Designing an antibody Fv against a putative methylated DNA-protein cysteine methyltransferase

The surface this binder covers takes in an N-terminal helix, the loop after it, a mid-chain loop and the C-terminal end of the target sequence. It belongs to a putative methylated DNA-protein cysteine methyltransferase from Gammaproteobacteria. Every structure and binding outcome here is computed rather than measured.

Target: MNDSQKIYQVLHSIPKGRLCSYGEVAKLAGLPGKARWVGKLLSQLPADSKLPWFRVINAQGKISFPPGSESHSRQLNHLIEEGSADHQGKILWRECRWC

Starting design: VH: QVHLQQSGAELLRPGTSVKMSCKASGYTSTYSTVGWTKQRPGHGLEWIGDIFSRSGRTNYNEKFKGKATLTADKSSSTAYMQFSSLTSEDSAIYYCAREPPKPVVRGLLPYWGQGTSVTVSS VL: DIILTQDELSNPVTSGESVSISCRSSKSGFQGIPIIIVNWFLQRPGQSPQLLIYLISNRASGVSDRFSGSGSGTDFTLEISRVKAEDVGVYYCQQVYGDIVTFGGGTKLEIK

Predicted structure:
Amino acid sequence: MNDSQKIYQVLHSIPKGRLCSYGEVAKLAGLPGKARWVGKLLSQLPADSKLPWFRVINAQGKISFPPGSESHSRQLNHLIEEGSADHQGKILWRECRWC
Amino acid sequence: QVHLQQSGAELLRPGTSVKMSCKASGYTSTYSTVGWTKQRPGHGLEWIGDIFSRSGRTNYNEKFKGKATLTADKSSSTAYMQFSSLTSEDSAIYYCAREPPKPVVRGLLPYWGQGTSVTVSS
Amino acid sequence: DIILTQDELSNPVTSGESVSISCRSSKSGFQGIPIIIVNWFLQRPGQSPQLLIYLISNRASGVSDRFSGSGSGTDFTLEISRVKAEDVGVYYCQQVYGDIVTFGGGTKLEIK
């Protein structure tokens, strides 16, 4: 299994309503220290991908896209839908952290 | 050291319900998923569903939707499973299992309870 | 529906022998990517299941290096080298696909 497949397998494993950081995804995939590469890999997913890329946020418990950007809003809406953010847009990092 | 203690054996009549428990000790986090598994005598393991104990969010095997109800009490580190409308087909050992506090993969279940035996007699 | 098929072992195994236990899935990959979460458990007589292998090939903590897992696509294998009396029991494979967890029917290991 190549390195990108290891990352996708970890991504696929993140349960609905749970969250991971980029660094923890890399660590779980056996690729410690590769957090930036995880971010690059997730940014390359097709727009219609069913892999749960949106369950990955930064280590501070925030979406990495600039606040107010369209990408930030799309990811946040996914998190609200799954209950890992509240209806006011607060990400429930402490409560929903899987890894 | 993590330990999962399940409630004791149950002898029940058809048409009734049962609620069994799974209490964790030696566990420093409430961020784990609790899974439930059925095993009839002479048969294999069958996944019923799971619950994320902190949020109460559940996933069910379609076969058990409407039959099983999973709940959790965060303050006591106890998960519950209720079975309704019991029949002889529900006679089985029921196991709870927990993911580690920092899971590696979904379905990674290193911690198992001792099982709860349920017997439904006519 | 996902079905995991595990074949029966045809004969009891001689102590010290190696054995392979198969698990075949009715579905492969998630979203066209050949990623299958496959775990292995041992249930010894009268005991709760014990995790042996996770993510196809990783041994759980405290599990002997006599156990190894492999596979891809729809075909997965648990190998046990130098089989001992303590290995007696039923071996289950488990697959996770989306939010659905499935166990195989089990493979009984007996020693003659």

HC and LC mark the binder's heavy and light chains, each numbered sequentially; residues without a prefix are the target's. Each trial is compared with the working design, the best so far, which stays unless a variant improves on it.

1. What does LC Y97→F + LC V101→N do to complex formation? It is predicted to disfavour it. LC Y97 only brushes H12 and LC V101 has no steady contact, yet the variant cannot be placed reliably. Such sparse contacts do not explain the loss.

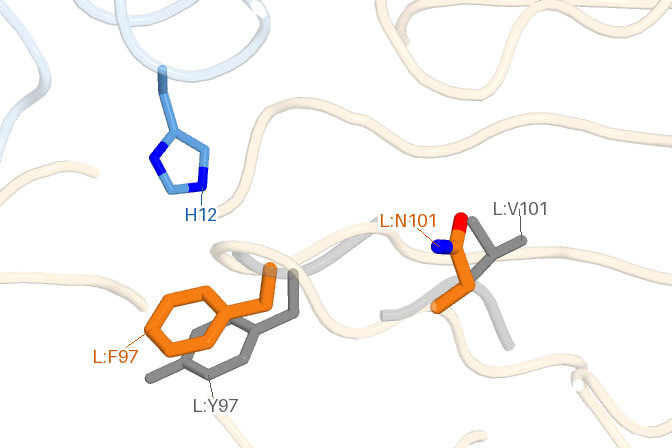
LC Y97→F + LC V101→N near H12, with old side chains gray, new ones orange and target residues blue. Each close-up shows one of several predicted models, with close polar atoms joined by dashes; the discussion ignores those that don't recur across predictions.

2. Would you expect HC G107→R to destabilise the complex? Yes, it likely does. The glycine has no steady contact, and arginine leaves the binding arrangement uncertain. Perhaps a second long, positive side chain fits poorly beside HC R106, which lies against S13 and P15.

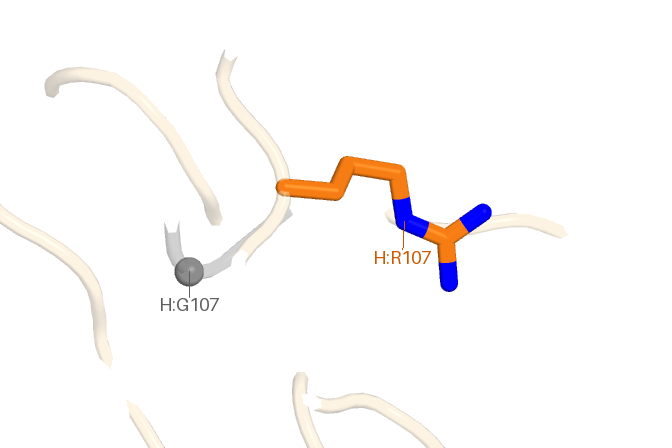
HC G107→R, with no target residue close enough to draw.

3. Does HC Y31→F + HC F52→Y + HC V104→A give the target a stronger partner? No, a weaker one is predicted. HC Y31 bonds to R18 through its backbone, HC F52 rests against R18, and HC V104 grazes L28 and W98. The changes look mild, but no dependable structure emerges to tell their effects apart.

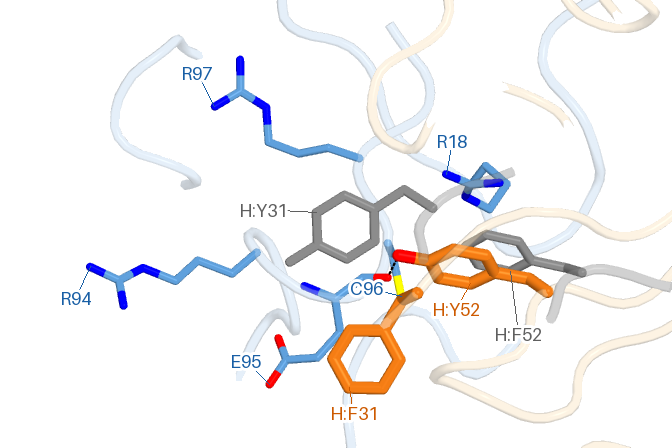
HC Y31→F and HC F52→Y near R18 and the R94–R97 stretch.

4. Would HC Y31→R + HC V104→I + HC G107→R tighten or loosen the grip? Loosen it, by prediction. The new contacts cannot be read with confidence. HC G107→R is harmful alone on this design, so the other changes need not be at fault.

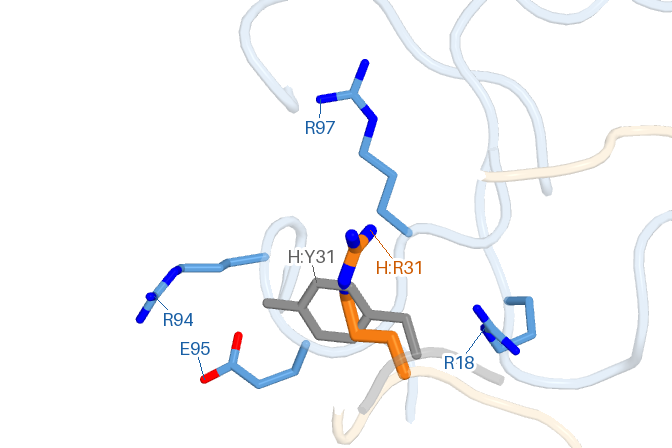
HC Y31→R, laid onto the earlier pose, near R18, R94, E95 and R97.

5. True or false: the HC Y31→S + LC F30→L variant binds less tightly? True, as modelled. LC F30 lies against H12, K50 and L51, and leucine may cover that patch less well. With the placement unresolved and HC Y31 also replaced, that remains a guess.

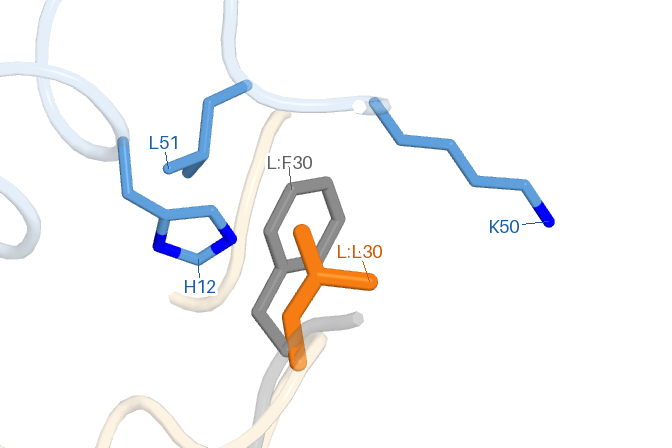
LC F30→L beside H12, K50 and L51.

6. How does HC Y31→R + HC S55→N + HC G107→R affect complex formation? It is predicted to hinder it. HC S55 has no steady contact to lose, and the variant finds no convincing fit. Arginine at HC 107, still next to HC R106, is again a suspect.

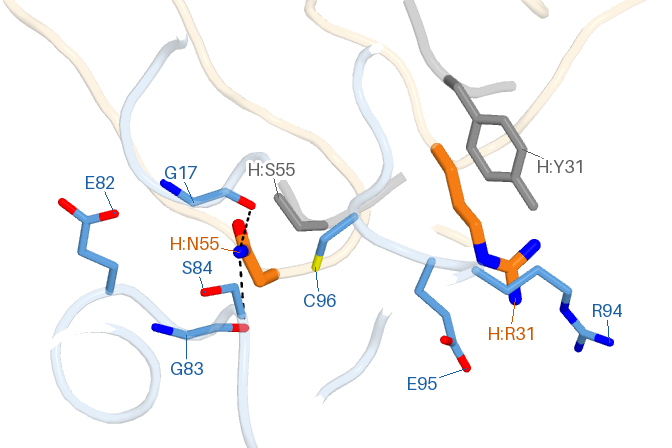
HC Y31→R and HC S55→N near G17, E82–S84 and R94–C96.

7. Should HC V105→S + LC Q31→T + LC V96→D destabilise the complex? Yes, that is the prediction. Both valines are marginal contacts, but LC Q31 hydrogen-bonds to S49 and the backbone of K50 and L51. Threonine may be too short to do likewise, though the model is too uncertain to show it.

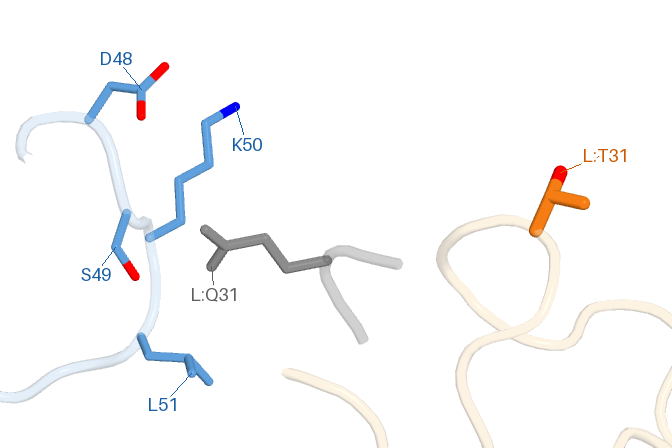
LC Q31→T, laid onto the earlier pose, beside D48–L51.

8. Does HC V105→P + LC F30→L + LC D99→G make a stronger partner? No, likely a weaker one. HC V105 skims S13 and W98, LC D99 skims K16, and the variant's position is unclear. LC F30→L recurs from trial 5, but is never tested alone.

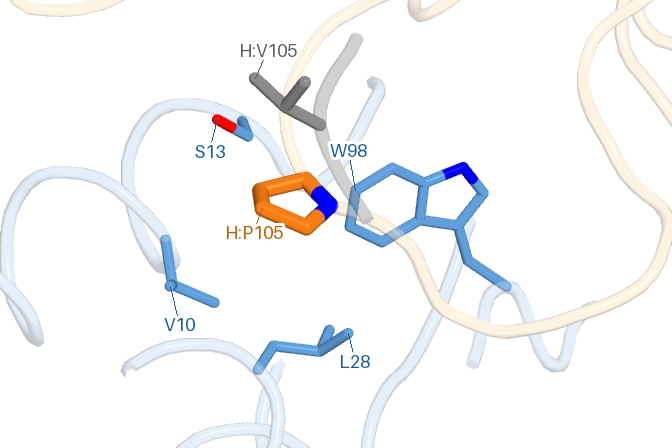
HC V105→P, laid onto the earlier pose, near V10, S13, L28 and W98.

9. Would HC R57→V + LC V96→H tighten or loosen the grip? Tighten it greatly, by prediction, and this becomes the working design. HC R57 presses a positive charge against the positive K16. Valine instead nestles against G17 and G83, while the HC T58 backbone bonds to K16 and HC N59 settles against it. LC H96 makes no steady contact, and HC P103 leaves W98. Relief of repulsion is a plausible cause, although neither change is isolated.

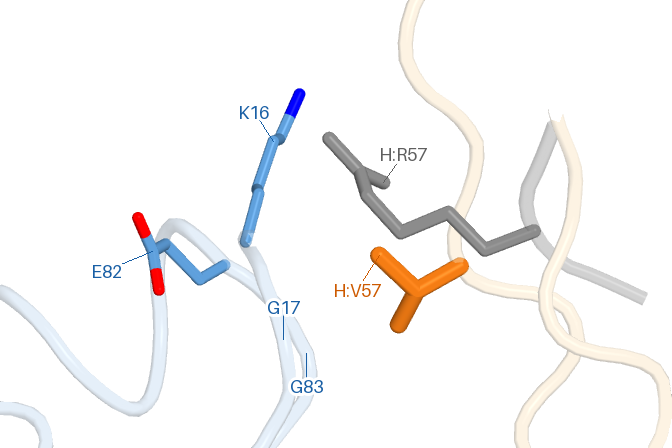
HC R57→V among K16, G17, E82 and G83.

10. True or false: the HC Y31→R variant binds less tightly? False; it is predicted to bind more tightly, and is carried forward. By now the tyrosine has no steady contact, whereas arginine hydrogen-bonds to the backbone of R94 and R97. Its long reach to backbone carbonyls probably outweighs LC I33 slipping off H12. Trials 4 and 6 include this same change, but with HC G107→R and on the starting design.

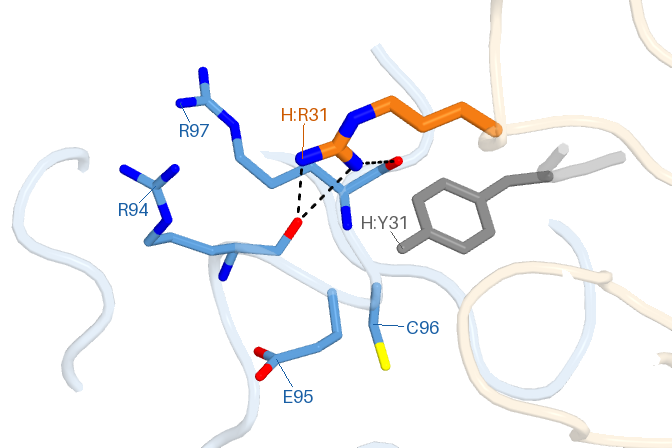
HC Y31→R beside R94, E95, C96 and R97.

11. What does HC S55→N do to complex formation? It is predicted to leave it about the same. Serine grazes C96; asparagine sits against it and bonds to the G17 backbone. Across the interface, contacts come and go, including the LC P34 backbone bond to Q9, which is lost. The gains and losses may cancel.

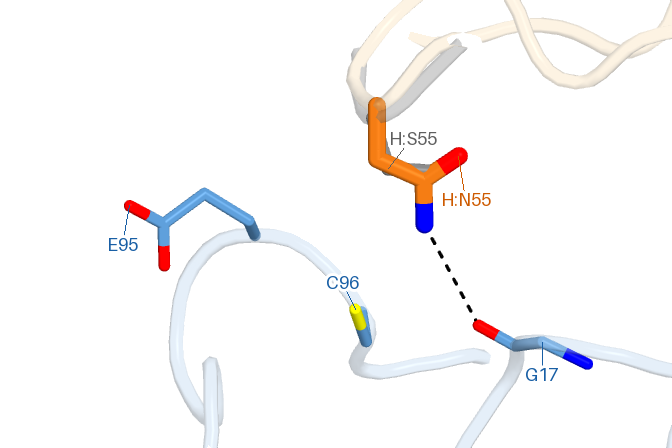
HC S55→N near G17, E95 and C96.

12. Would you expect LC F30→I to destabilise the complex? No, stability likely stays much the same. Isoleucine keeps H12 and K50 but gives up L51. An aromatic ring therefore seems dispensable on this design, when a suitable hydrophobic side chain takes its place.

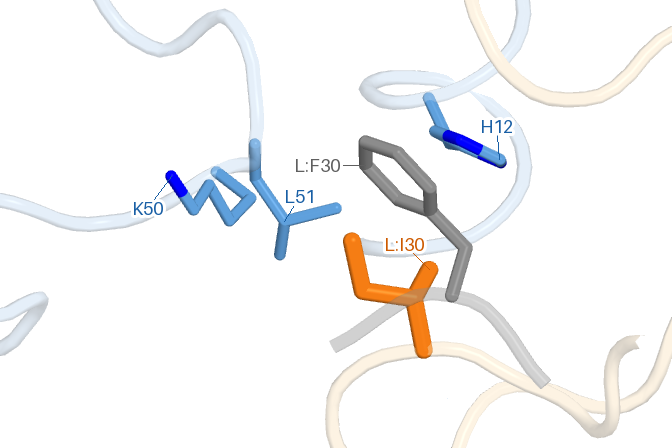
LC F30→I beside H12, K50 and L51.

13. Does LC P34→N + LC I37→T + LC G98→W offer the target a stronger partner? No, a weaker one is expected. Tryptophan meets K50 and bonds to H12 through its backbone, but LC 34 loses its bond to Q9, and threonine remains a marginal contact. HC V104 and HC R106 both leave W98, and the latter stops bonding to S13. These losses may outweigh the new HC contacts with R18, E95 and C96.

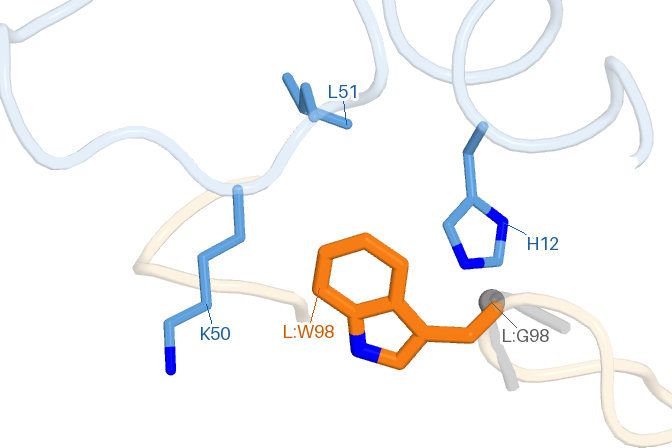
LC G98→W near H12, K50 and L51.

14. Would HC R54→G tighten or loosen the grip? Loosen it, the model suggests. Arginine lies along the acidic E95, which glycine scarcely reaches. HC R31 also loses its bond to R97, and HC V104 leaves W98, so this side chain may steady the binder against the target's C-terminal end.

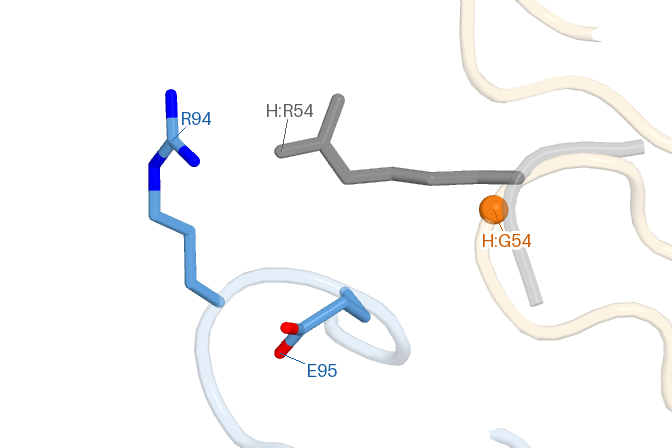
HC R54→G beside R94 and E95.

15. True or false: the HC R106→G + HC G107→R + LC P34→A variant binds less tightly? False; tighter binding is predicted, and it becomes the working design. The binder shifts, HC R107 takes over the contact with S13 and P15, and HC G106 bonds to S13 through its backbone. HC P103 gains W98 and C99, and HC V105 gains Q9, while LC A34 gives up the bond to Q9. Glycine may make room that the arginine lacks in trial 2, but the credit cannot be divided.

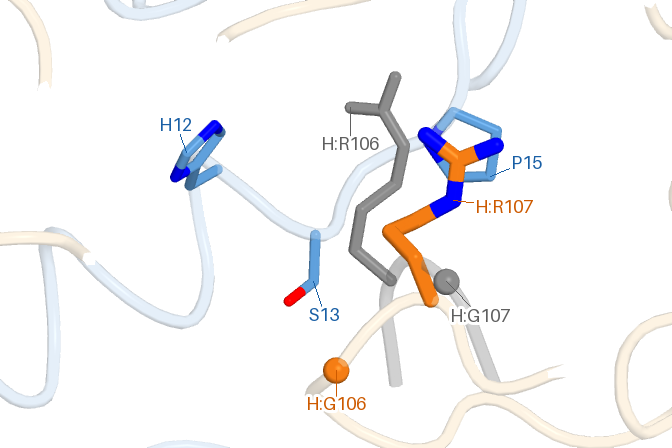
HC R106→G and HC G107→R near H12, S13 and P15, with the old binder laid onto the new pose.

16. How does HC R107→V affect complex formation? Hardly at all, by prediction. Valine abandons S13 and P15, while HC T33 gains a hydrogen bond and HC E99 a salt bridge to R18, perhaps in compensation. Arginine thus appears optional here.

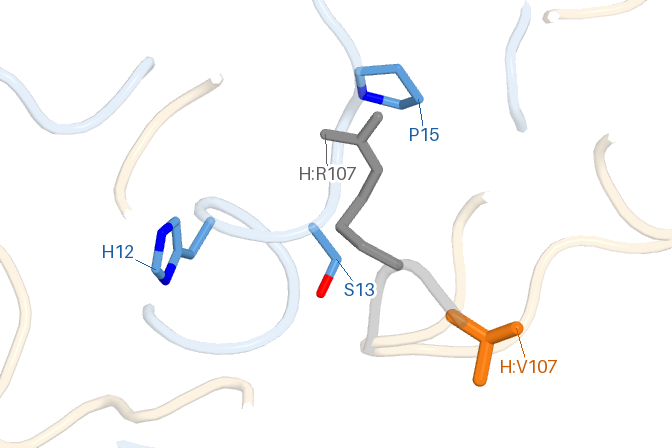
HC R107→V near H12, S13 and P15.

17. Should HC V105→P + LC A34→P + LC I36→V destabilise the complex? No, it is likely about as stable. HC P105 keeps V10 but loses Q9, LC 34 still just brushes Q5, and LC 36 drops its faint contact with Q9. New bonds to R18 and H12 may offset the losses.

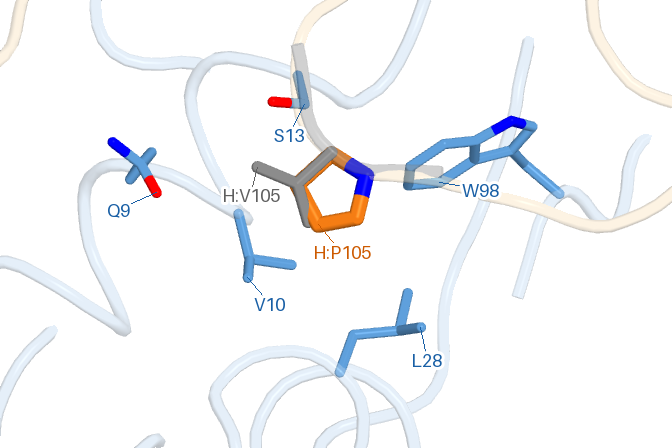
HC V105→P near Q9, V10, S13, L28 and W98.

18. Does HC R31→Y + HC G106→A + LC D99→A give the target a stronger partner? No, a far weaker one is predicted. Tyrosine loses the bond to the R97 backbone, HC A106 loses the bond to S13, and LC A99 loses a salt bridge with R55. HC R107 also leaves S13 and P15. Trial 10 implicates the tyrosine, but all three changes may contribute.

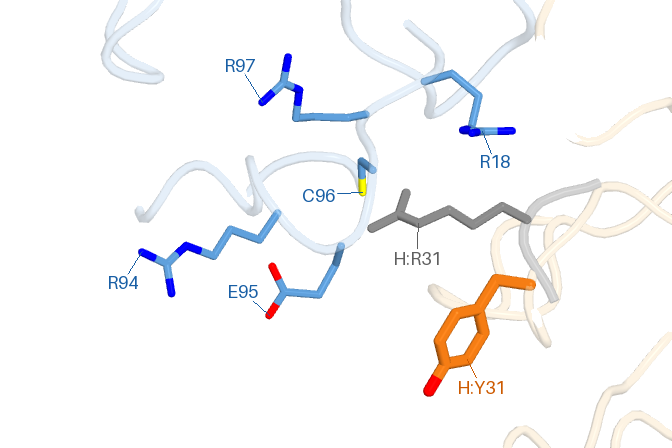
HC R31→Y near R18 and R94–R97.

The best design overall comes from trial 15 and is predicted to bind far better than the start. It carries HC Y31→R + HC R57→V + HC R106→G + HC G107→R + LC P34→A + LC V96→H.

Final design: VH: QVHLQQSGAELLRPGTSVKMSCKASGYTSTRSTVGWTKQRPGHGLEWIGDIFSRSGVTNYNEKFKGKATLTADKSSSTAYMQFSSLTSEDSAIYYCAREPPKPVVGRLLPYWGQGTSVTVSS VL: DIILTQDELSNPVTSGESVSISCRSSKSGFQGIAIIIVNWFLQRPGQSPQLLIYLISNRASGVSDRFSGSGSGTDFTLEISRVKAEDVGVYYCQQHYGDIVTFGGGTKLEIK

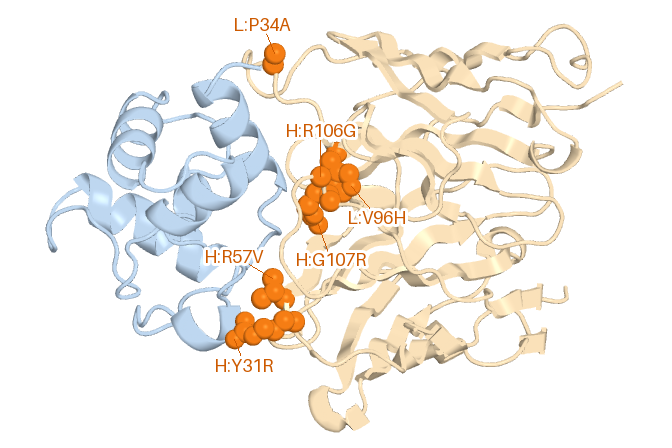
The final complex, target pale blue and binder pale orange, with side chains that differ from the start as orange spheres.

What does this target want? At its C-terminal end, the predictions favour arginine at HC 31 to reach the backbone, and arginine at HC 54 against E95. Near K16 they favour a small, neutral HC 57, with HC T58 and HC N59 engaging the lysine. Near S13 they favour glycine at HC 106, followed by arginine or valine.

The modelled interface also rests on hydrophobic side chains: HC F52 on R18, HC P103 on W98, LC I33 and LC I35 along the N-terminal helix, and phenylalanine or isoleucine at LC 30. LC Q31 bonds to the K50 backbone and LC D99 pairs with R55, though neither is tested alone.

The predictions argue against positive charge facing K16, arginines at both HC 106 and HC 107, glycine at HC 54, and stripping several polar anchors at once.